Mutating a nanobody against ribosomal protein bS20

The target was bS20, a protein of the small ribosomal subunit, from a Bacteroidota bacterium. The site lay on its C-terminal helices, where small and hydrophobic side chains sit among basic and polar ones. The binder was a 122-residue nanobody, numbered sequentially along its chain rather than by an antibody scheme.

Target sequence: MAAPTKKKKKTARSKSALKRQRQIERRRARNLVWKAKLRQALRALRKETDPTKLPQLLRAAHSIIDRVARRNIIHRNKAARYKSRLAHWVAQRLANRSA

Starting nanobody: QVQLQESGGGLVQAGGSLRLSCAASGNTFSIDFVGWYRQAPGKERELVAGIFGKPLKVYADSVKGRFTISRDNAKNTVYLQMNSLKPEDTAVYYCAVYIIIDEREGTFVGYWGQGTQVTVSS

Structure prediction before any mutation:
């Protein structure tokens, strides 16, 4: 990054800068996809009115949260809080099932 | 079909302890959730504690640090250790399980016990 004579171009158009930018763009795109999957799973869980479907939907949401955490999209402590909060919410909803 | 039998309830003074047991019999191999719920007169049934899979445990805020849920898979029995009991814990306590009945459709069925009374006197 020393500059000369100019051209070198600041820009930054060095090979390492371009590689870094492409990596940032790929990571951003992947994160958006996974965040959308998480939102969809949460929406499905919140909309469901049949208690017999809630355990399946909770498993699906937990799986997505774990995958998002393994990919470092969210911190593992935040993932644990999300999973616990969702499990608590589902367990409360199971109380409203009558015979 | 699964049958649940709660036991261990009774009358206890505030500050005391009780241990509730829930024995499950029948086809119990696919239990995905087991939990304790309680219902006081005039109130809705509420979650006390539960176990999803292994080992995710959940507790109502009002019992955290005082109650502990555990299970013994060999005996198909779930326990609720209740310490530092308060008059507000007075209720009928119910054991509940959810068991998968259709793996392809992800369908579960819930079973409930008949309840055991816990009364905490001041």
């Amino acid at each position: 990054m020393a500059a000369p004579t100019k051209k070198k171009k600041k820009t930054a158009r060095s090979k390492s800068a371009l590689k870094r930018q492409r990596q940032i763009e790929r990571r951003r795109a992947r994160n958006l996809v996974w965040k959308a999957k998480l939102r969809q799973a949460l929406r499905a869980l919140r909309k469901e009115t049949d208690p017999t479907k809630l355990p399946q939907l909770l498993r699906a949401a937990h799986s997505i949260i774990d995958r998002v955490a393994r990919r470092n999209i969210i911190h593992r402590n935040k993932a644990a809080r999300y999973k616990s909060r969702l499990a608590h919410w589902v367990a409360q909803r199971l109380a409203n099932r009558s015979a | 079909q699964v049958q649940l039998q709660e036991s261990g309830g009774g009358l206890v003074q505030a500050g005391g302890s009780l241990r509730l047991s829930c024995a499950a019999s029948g086809n119990t191999f696919s239990i995905d959730f087991v939990g304790w719920y309680r219902q006081a007169p005039g109130k809705e049934r509420e979650l006390v504690a539960g176990i999803f899979g292994k080992p995710l445990k959940v507790y109502a805020d009002s019992v955290k640090g005082r109650f502990t849920i555990s299970r013994d898979n060999a005996k198909n029995t779930v326990y609720l250790q209740m310490n530092s009991l308060k008059p507000e814990d007075t209720a009928v306590y119910y054991c509940a399980v959810y068991i998968i009945i259709d793996e392809r459709e992800g369908t579960f069925v819930g079973y409930w016990g008949q309840g055991t009374q816990v009364t905490v006197s001041s």

All structures and changes in binding described here were computed, and none was measured. Each round put mutations into the binder and compared the result with the baseline, the best design up to that point.

Round 1. p.Phe52His + p.Thr107Ser gave a large predicted loss. In the baseline, Phe52 of CDR2 lay against target Leu58, Ala87, Val90 and Ala91, while Thr107 of CDR3 only grazed target Thr52 and Lys53. The variant could not be placed reliably. A smaller, polar histidine probably suited that hydrophobic patch poorly, though neither mutation was tested alone.

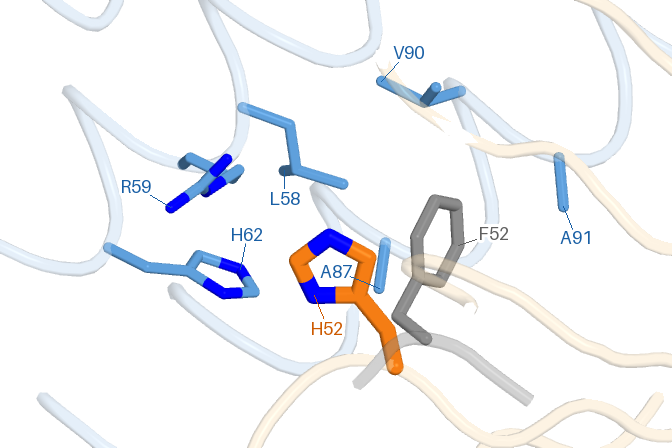
Close-up of p.Phe52His near target Leu58, Ala87, Val90 and Ala91, with the old side chain gray, the new one orange and target residues blue. The close-ups each come from a single predicted structure, whose polar contacts are dashed; the text follows the consensus of the predictions, so the two can differ.

Round 2. p.Val58Tyr + p.Glu105Leu was far inferior by the score. Val58 of CDR2 had rested on target Ala87 and His88, and Glu105 of CDR3 had been at the fringe of target Lys53 and Gln56. No dependable complex emerged. Tyrosine may have been too bulky so close to the helix, or removing an acid beside a basic target may have been costly.

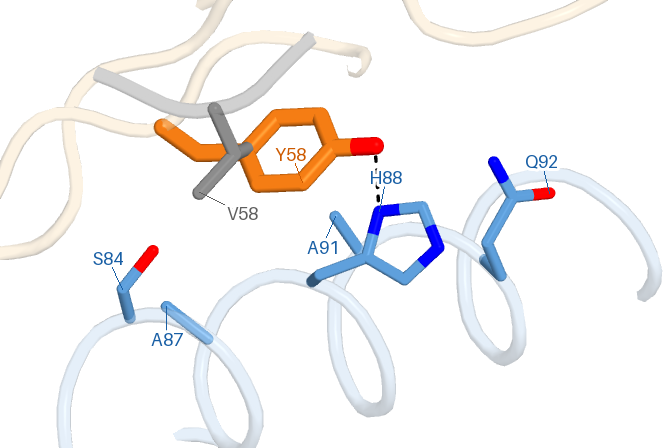
The p.Val58Tyr mutation with target Ser84, Ala87, His88, Ala91 and Gln92.

Round 3. p.Leu56Tyr produced a predicted loss. Leucine at this CDR2 position had touched target Ala87. Tyrosine also reached target His62, Lys83 and Ser84 and hydrogen bonded to the backbone of the last two, while binder Arg45 gained a backbone hydrogen bond to target Gln92. These added contacts did not explain the decline.

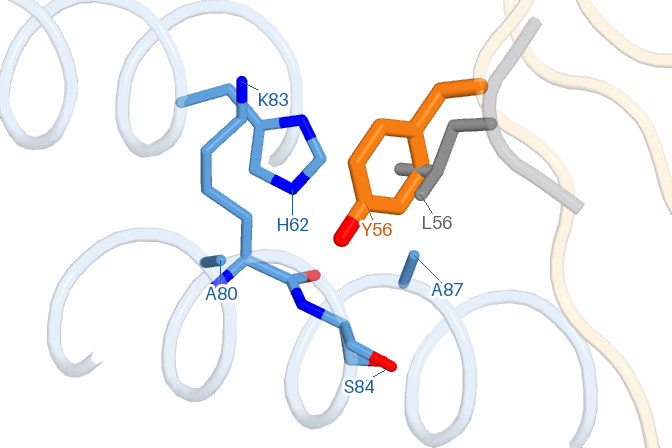
The p.Leu56Tyr mutation beside target His62, Lys83, Ser84 and Ala87.

Round 4. p.Tyr59His + p.Tyr98Ser + p.Glu105Leu scored far below the baseline and left the binding mode uncertain. Tyr59 of CDR2 had made a backbone hydrogen bond to target His88, Tyr98 of CDR3 had covered target Leu94, and Glu105 had made little contact. Serine would offer that leucine almost no hydrophobic surface, a plausible cost that could not be separated from the other two mutations.

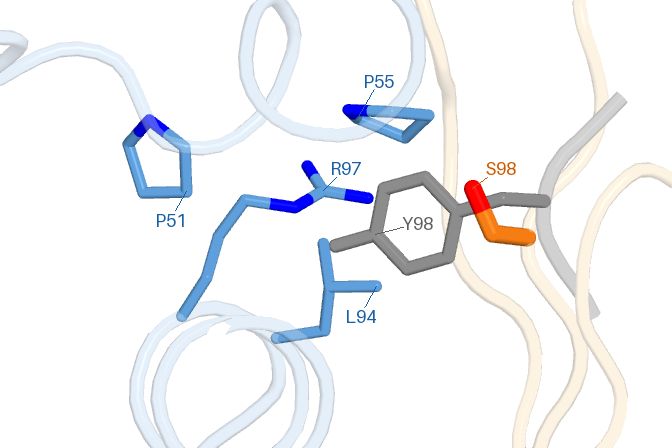
The p.Tyr98Ser mutation with target Pro51, Pro55, Leu94 and Arg97.

Round 5. p.Phe33Gly + p.Ile100Lys brought a steep predicted loss, with no trustworthy pose. Phe33 of CDR1 had pressed on target Ala91 and Leu94, and Ile100 of CDR3 had just brushed target Arg59. Glycine removed the ring entirely, and lysine would put a positive charge near the arginine. Either could have been responsible.

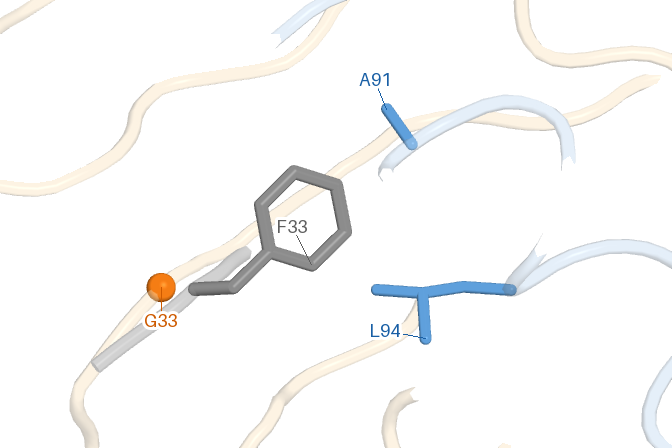
The p.Phe33Gly mutation, overlaid on the earlier design's pose, with target Ala91 and Leu94.

Round 6. p.Ile31Val was far inferior by the score. Ile31 of CDR1 had no persistent contact with the target, yet trimming one methyl group left the model without a reliable complex. The contacts offered no explanation, though an indirect effect on loop shape was conceivable.

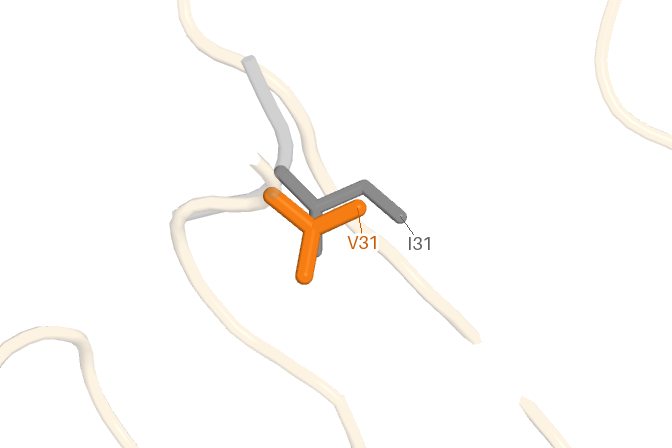
The p.Ile31Val mutation, with no target residue near enough to draw.

Round 7. p.Ile100Leu gave a predicted gain and became the baseline. Both side chains only skimmed target Arg59, so the contacts did not account for the improvement. Leucine has the same size as isoleucine but branches farther from the backbone, which may have let CDR3 settle more comfortably.

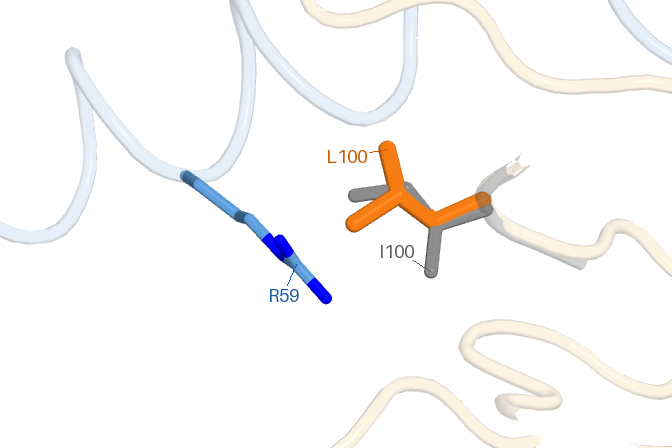
The p.Ile100Leu mutation next to target Arg59.

Round 8. p.Phe29Asp + p.Leu56Tyr was inferior to the new baseline by the score. Position 29 of CDR1 made no lasting target contact before or after. Tyr56 again extended from target Ala87 to His62, Lys83 and Ser84, hydrogen bonding to the Ser84 backbone. Binder Tyr98 gained a hydrogen bond to the backbone of target Leu94, and binder Glu105 a salt bridge with target Lys53. Once more, a richer set of contacts left the loss unexplained.

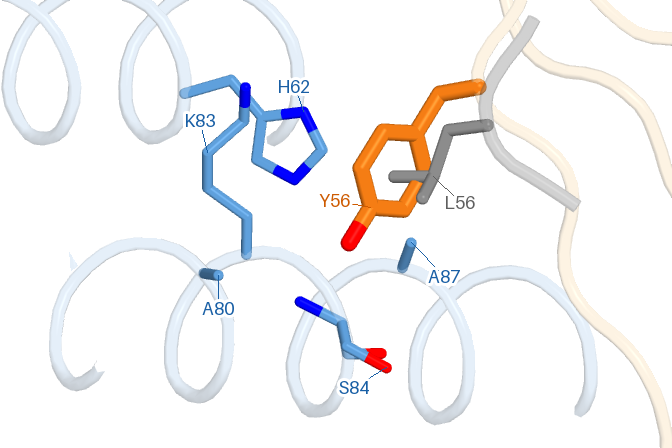
The p.Leu56Tyr mutation among target His62, Ala80, Lys83, Ser84 and Ala87.

Round 9. p.Gly106Pro led to a predicted loss. Gly106 of CDR3 had been in marginal contact with target Thr52, Lys53 and Gln56. Proline leaned on Gln56, but the neighbouring binder residues Glu105 and Thr107 lost their hydrogen bonds to target Lys53. The loop may have relied on backbone shapes that glycine adopts more easily than other residues.

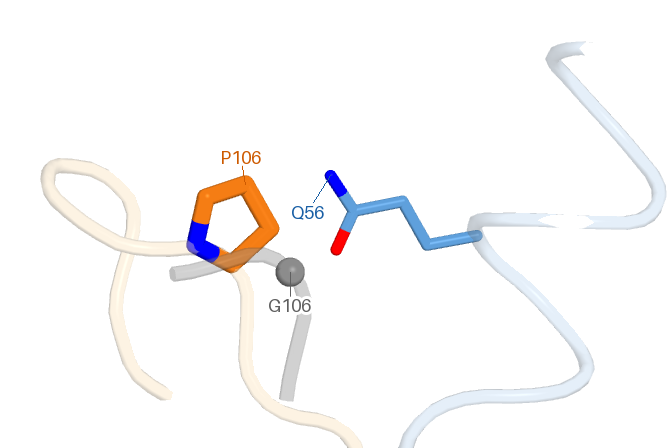
The p.Gly106Pro mutation beside target Gln56.

Round 10. p.Phe33Gly + p.Tyr59Arg + p.Tyr98Arg fell far short by the score, and no convincing pose was found. Phe33 had lain on target Ala91 and Leu94, Tyr98 on the same leucine, and Tyr59 had bonded through its backbone to target His88. Stripping both rings from Leu94 while adding positive charge against a basic protein probably contributed.

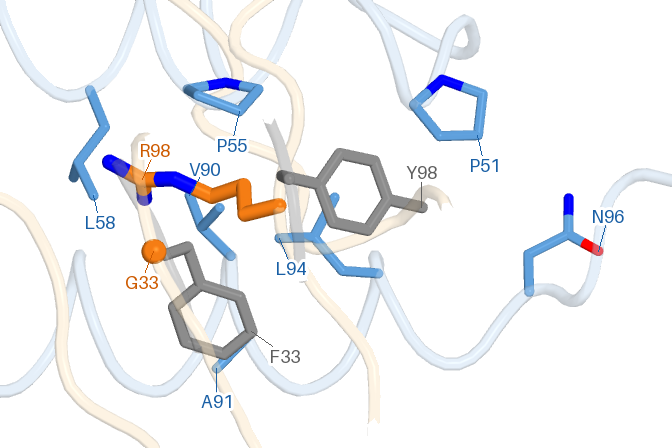
The p.Tyr98Arg and p.Phe33Gly mutations, overlaid on the earlier design's pose, near target Pro55, Ala91 and Leu94.

Round 11. p.Pro55Asp + p.Glu103Pro left predicted binding essentially unchanged, and the baseline was kept. Neither position, in CDR2 and CDR3 respectively, held a steady target contact in either design, which was consistent with their tolerance. Binder Tyr98 picked up a hydrogen bond to the backbone of target Leu94 without evident benefit.

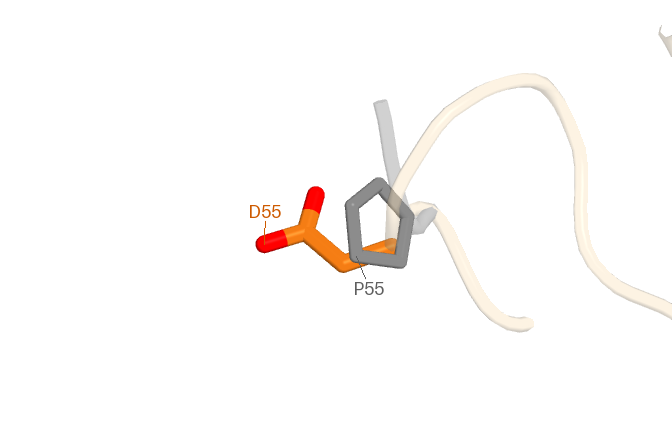
The p.Pro55Asp mutation, with no target residue within drawing range.

Round 12. p.Phe52Leu + p.Tyr98Lys + p.Phe108Leu caused a large predicted loss and an unresolved binding mode. Phe52 had covered the patch around target Leu58 and Val90, and Tyr98 had met target Leu94. Phe108 of CDR3 had lain along target Thr52, Pro55 and Gln56, with a backbone-to-backbone hydrogen bond to Thr52. Leucine kept position 52 hydrophobic but may have lacked the breadth of a ring; with three aromatic residues replaced at once, this remained a guess.

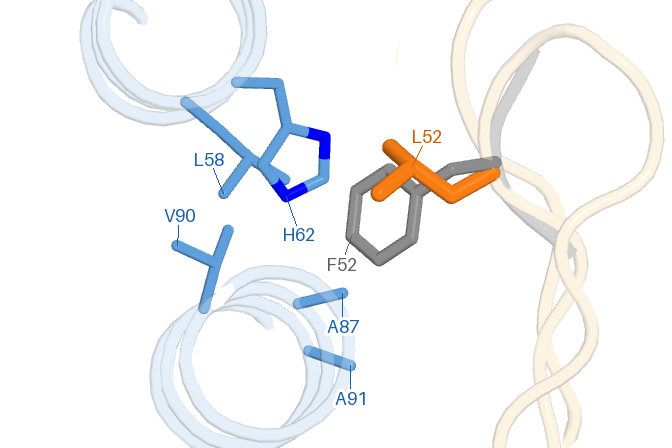
The p.Phe52Leu mutation, overlaid on the earlier design's pose, with target Leu58, His62, Ala87, Val90 and Ala91.

Round 13. p.Phe33Leu + p.Tyr98Ala was far inferior by the score. Both original rings had contacted target Leu94, and Phe33 had also touched target Ala91. With smaller aliphatic side chains in their place, the nanobody could not be positioned with confidence. This suggested that the pair needed size and shape as well as hydrophobicity.

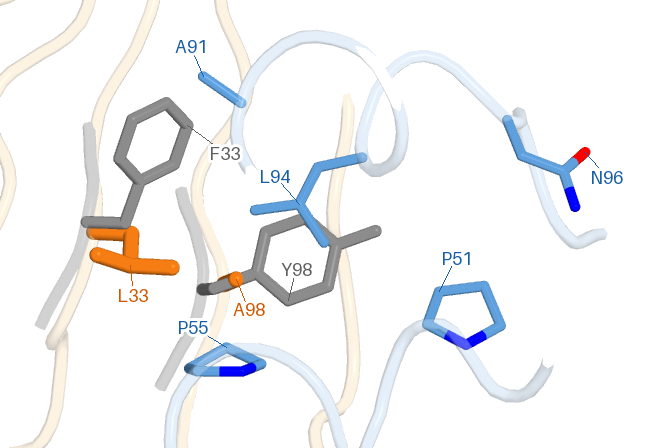
The p.Phe33Leu and p.Tyr98Ala mutations, overlaid on the earlier design's pose, near target Pro55, Ala91 and Leu94.

Round 14. p.Asp32Glu + p.Asp102Ser + p.Phe108Thr was superior by the score, and all three mutations were carried forward. In CDR1, the longer Glu32 kept the salt bridge that aspartate had made with target Arg59 and added a hydrogen bond to target Gln56. Position 102 of CDR3 remained without steady contact. Thr108 gave up the ring's packing on target Thr52 and Gln56, but retained target Pro55 and the backbone pairing with Thr52, adding a further hydrogen bond to that backbone. Binder Leu100 now met target Gln56, and binder Tyr98 bonded to the backbone of target Leu94. The polar additions may have suited this edge of the site, though no mutation was isolated. Binder Glu105 and Thr107 lost their bonds to target Lys53, so that loss alone was unlikely to explain round 9.

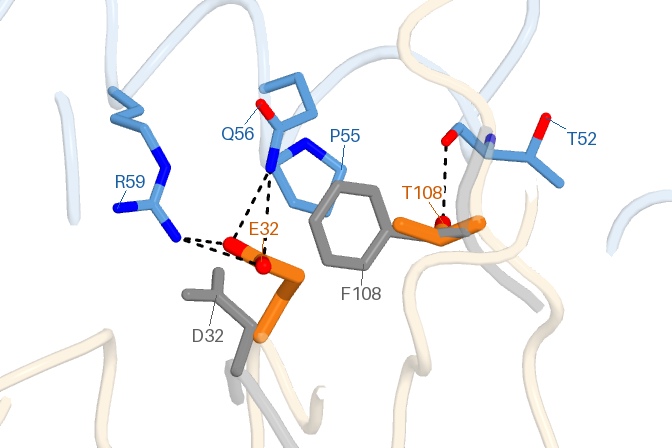
The p.Phe108Thr and p.Asp32Glu mutations with target Thr52, Pro55, Gln56 and Arg59.

Round 15. p.Val58Ile + p.Tyr98Leu resulted in a predicted loss. Ile58 kept valine's contact with target Ala87 but not with target His88. Leu98 still touched target Leu94 but had no hydroxyl to bond with its backbone. Binder Glu32 lost its hydrogen bond to target Gln56, and binder Tyr37 its contact with target Leu94. New contacts, from binder Leu47 to target His88 and Gln92 and from binder Thr108 to target Arg97, apparently did not compensate, nor did the separation of binder Arg45 from the like-charged Arg97.

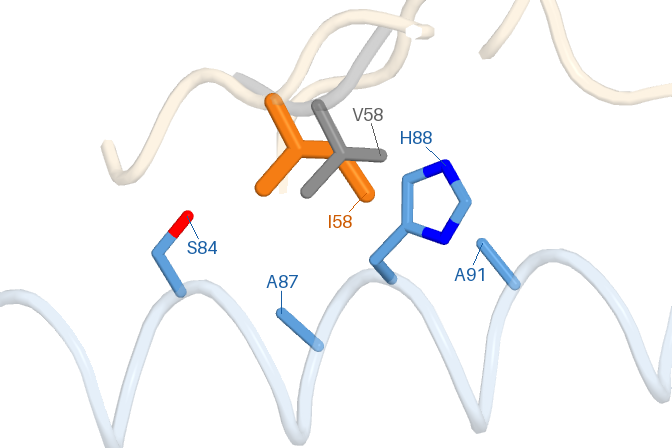
The p.Val58Ile mutation near target Ser84, Ala87, His88 and Ala91.

Round 16. p.Val58Gln + p.Tyr98Arg + p.Gly106His was inferior by the score. Gln58 preserved the contacts with target Ala87 and His88, and His106 rested on target Gln56, which glycine had only grazed. Arg98 lay against target Pro51 and Leu94 but lacked tyrosine's hydrogen bond to the Leu94 backbone. Binder Leu47 and Thr107 gained packing on target His88 and Lys53 respectively, while binder Glu32 again lost its bond to target Gln56. As in the previous round, extra packing may have been a poor trade for those hydrogen bonds.

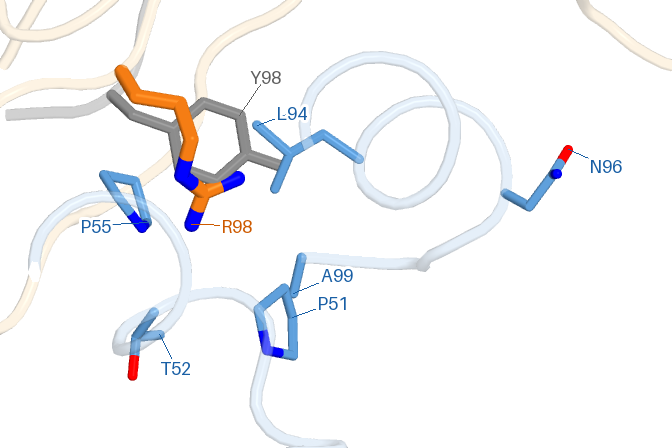
The p.Tyr98Arg mutation with target Pro51, Thr52, Pro55 and Leu94.

Round 17. p.Lys54Arg + p.Leu56Tyr yielded a predicted gain and was adopted as the baseline. Lys54 of CDR2 had made no steady contact, whereas arginine lay along target Arg59 and Ser63 and formed a salt bridge with target Asp66. Tyr56 spread from target Ala87 onto His62, Lys83 and Ser84 and bonded to the Ser84 backbone. Binder Arg45 and Leu47 gained backbone hydrogen bonds to target Gln92, on which Leu47 no longer packed. Because Tyr56 had made similar contacts in two losing rounds, the arginine's reach to a rare acidic residue was an attractive explanation. However, Arg54 was never tested alone, and the baseline had changed since those rounds.

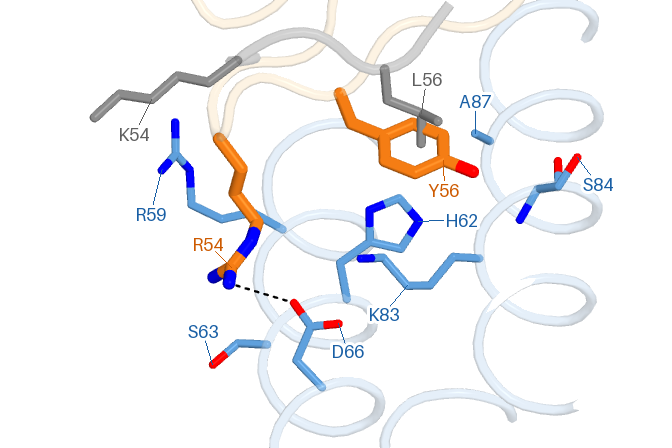
The p.Leu56Tyr and p.Lys54Arg mutations with target Arg59, His62, Ser63, Asp66, Lys83, Ser84 and Ala87.

Round 18. p.Gly106Tyr + p.Thr108Ser gave a predicted loss. Tyr106 packed against target Gln56, as proline and histidine had. Ser108 kept the backbone pairing with target Thr52 but lost threonine's additional hydrogen bond and its contact with target Pro55, perhaps for want of the methyl group. Farther away, binder Arg54 lost its contact with target Ser63 and its salt bridge with target Asp66, suggesting that changes in CDR3 could shift the fit of CDR2.

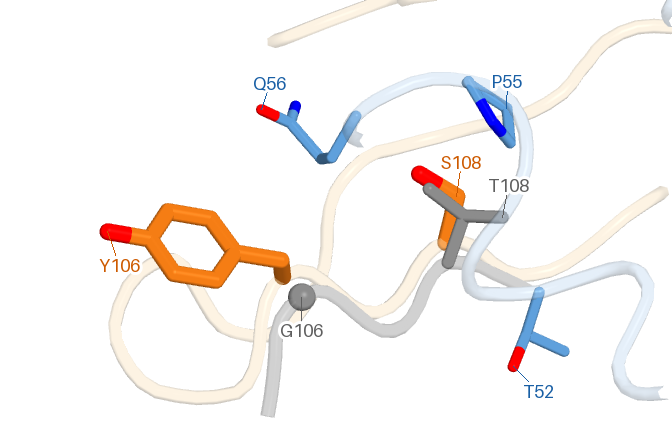
The p.Thr108Ser and p.Gly106Tyr mutations beside target Thr52, Pro55 and Gln56.

The best design overall was that of round 17, carrying p.Asp32Glu + p.Lys54Arg + p.Leu56Tyr + p.Ile100Leu + p.Asp102Ser + p.Phe108Thr. It was far superior to the starting nanobody by the score, and its interface was modelled with confidence.

Final nanobody: QVQLQESGGGLVQAGGSLRLSCAASGNTFSIEFVGWYRQAPGKERELVAGIFGRPYKVYADSVKGRFTISRDNAKNTVYLQMNSLKPEDTAVYYCAVYILISEREGTTVGYWGQGTQVTVSS

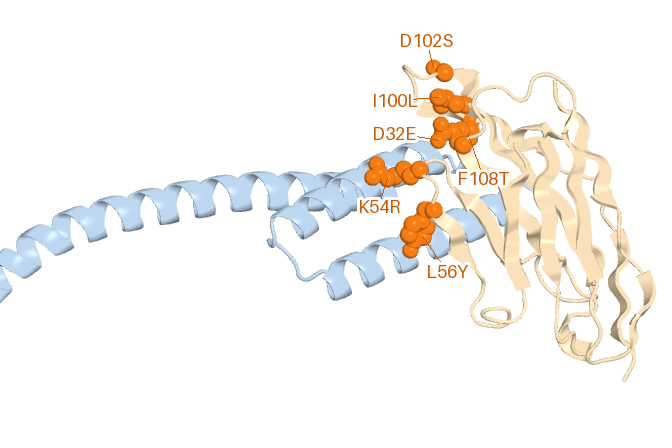
The whole final complex, with the target pale blue, the binder pale orange and side chains that differ from the start as orange spheres.

Taken together, the predictions favored an aromatic centre on the binder: Phe52 over target Leu58, Ala87, Val90 and Ala91, with Phe33 and Tyr98 around target Leu94. Every variant that replaced one of these rings lost ground, although always alongside other mutations. The binder's framework residues Tyr37, Arg45, Leu47 and Trp112 supported this centre along target Ala91, Gln92 and Ala95, while a compact Val58 and the backbone of Tyr59 met target His88.

Around the rim, the predictions favored well-placed polar groups on the binder: Glu32 for target Gln56 and Arg59, Thr108 for target Thr52 and Pro55, and Arg54 for target Asp66, together with Tyr56 toward target Ser84. Leucine was preferred to isoleucine at binder position 100. The predictions weighed against shrinking the central rings or swapping them for basic residues, enlarging binder Val58, replacing binder Gly106, shortening binder Ile31, and treating extra contacts alone as a sign of a predicted gain in binding.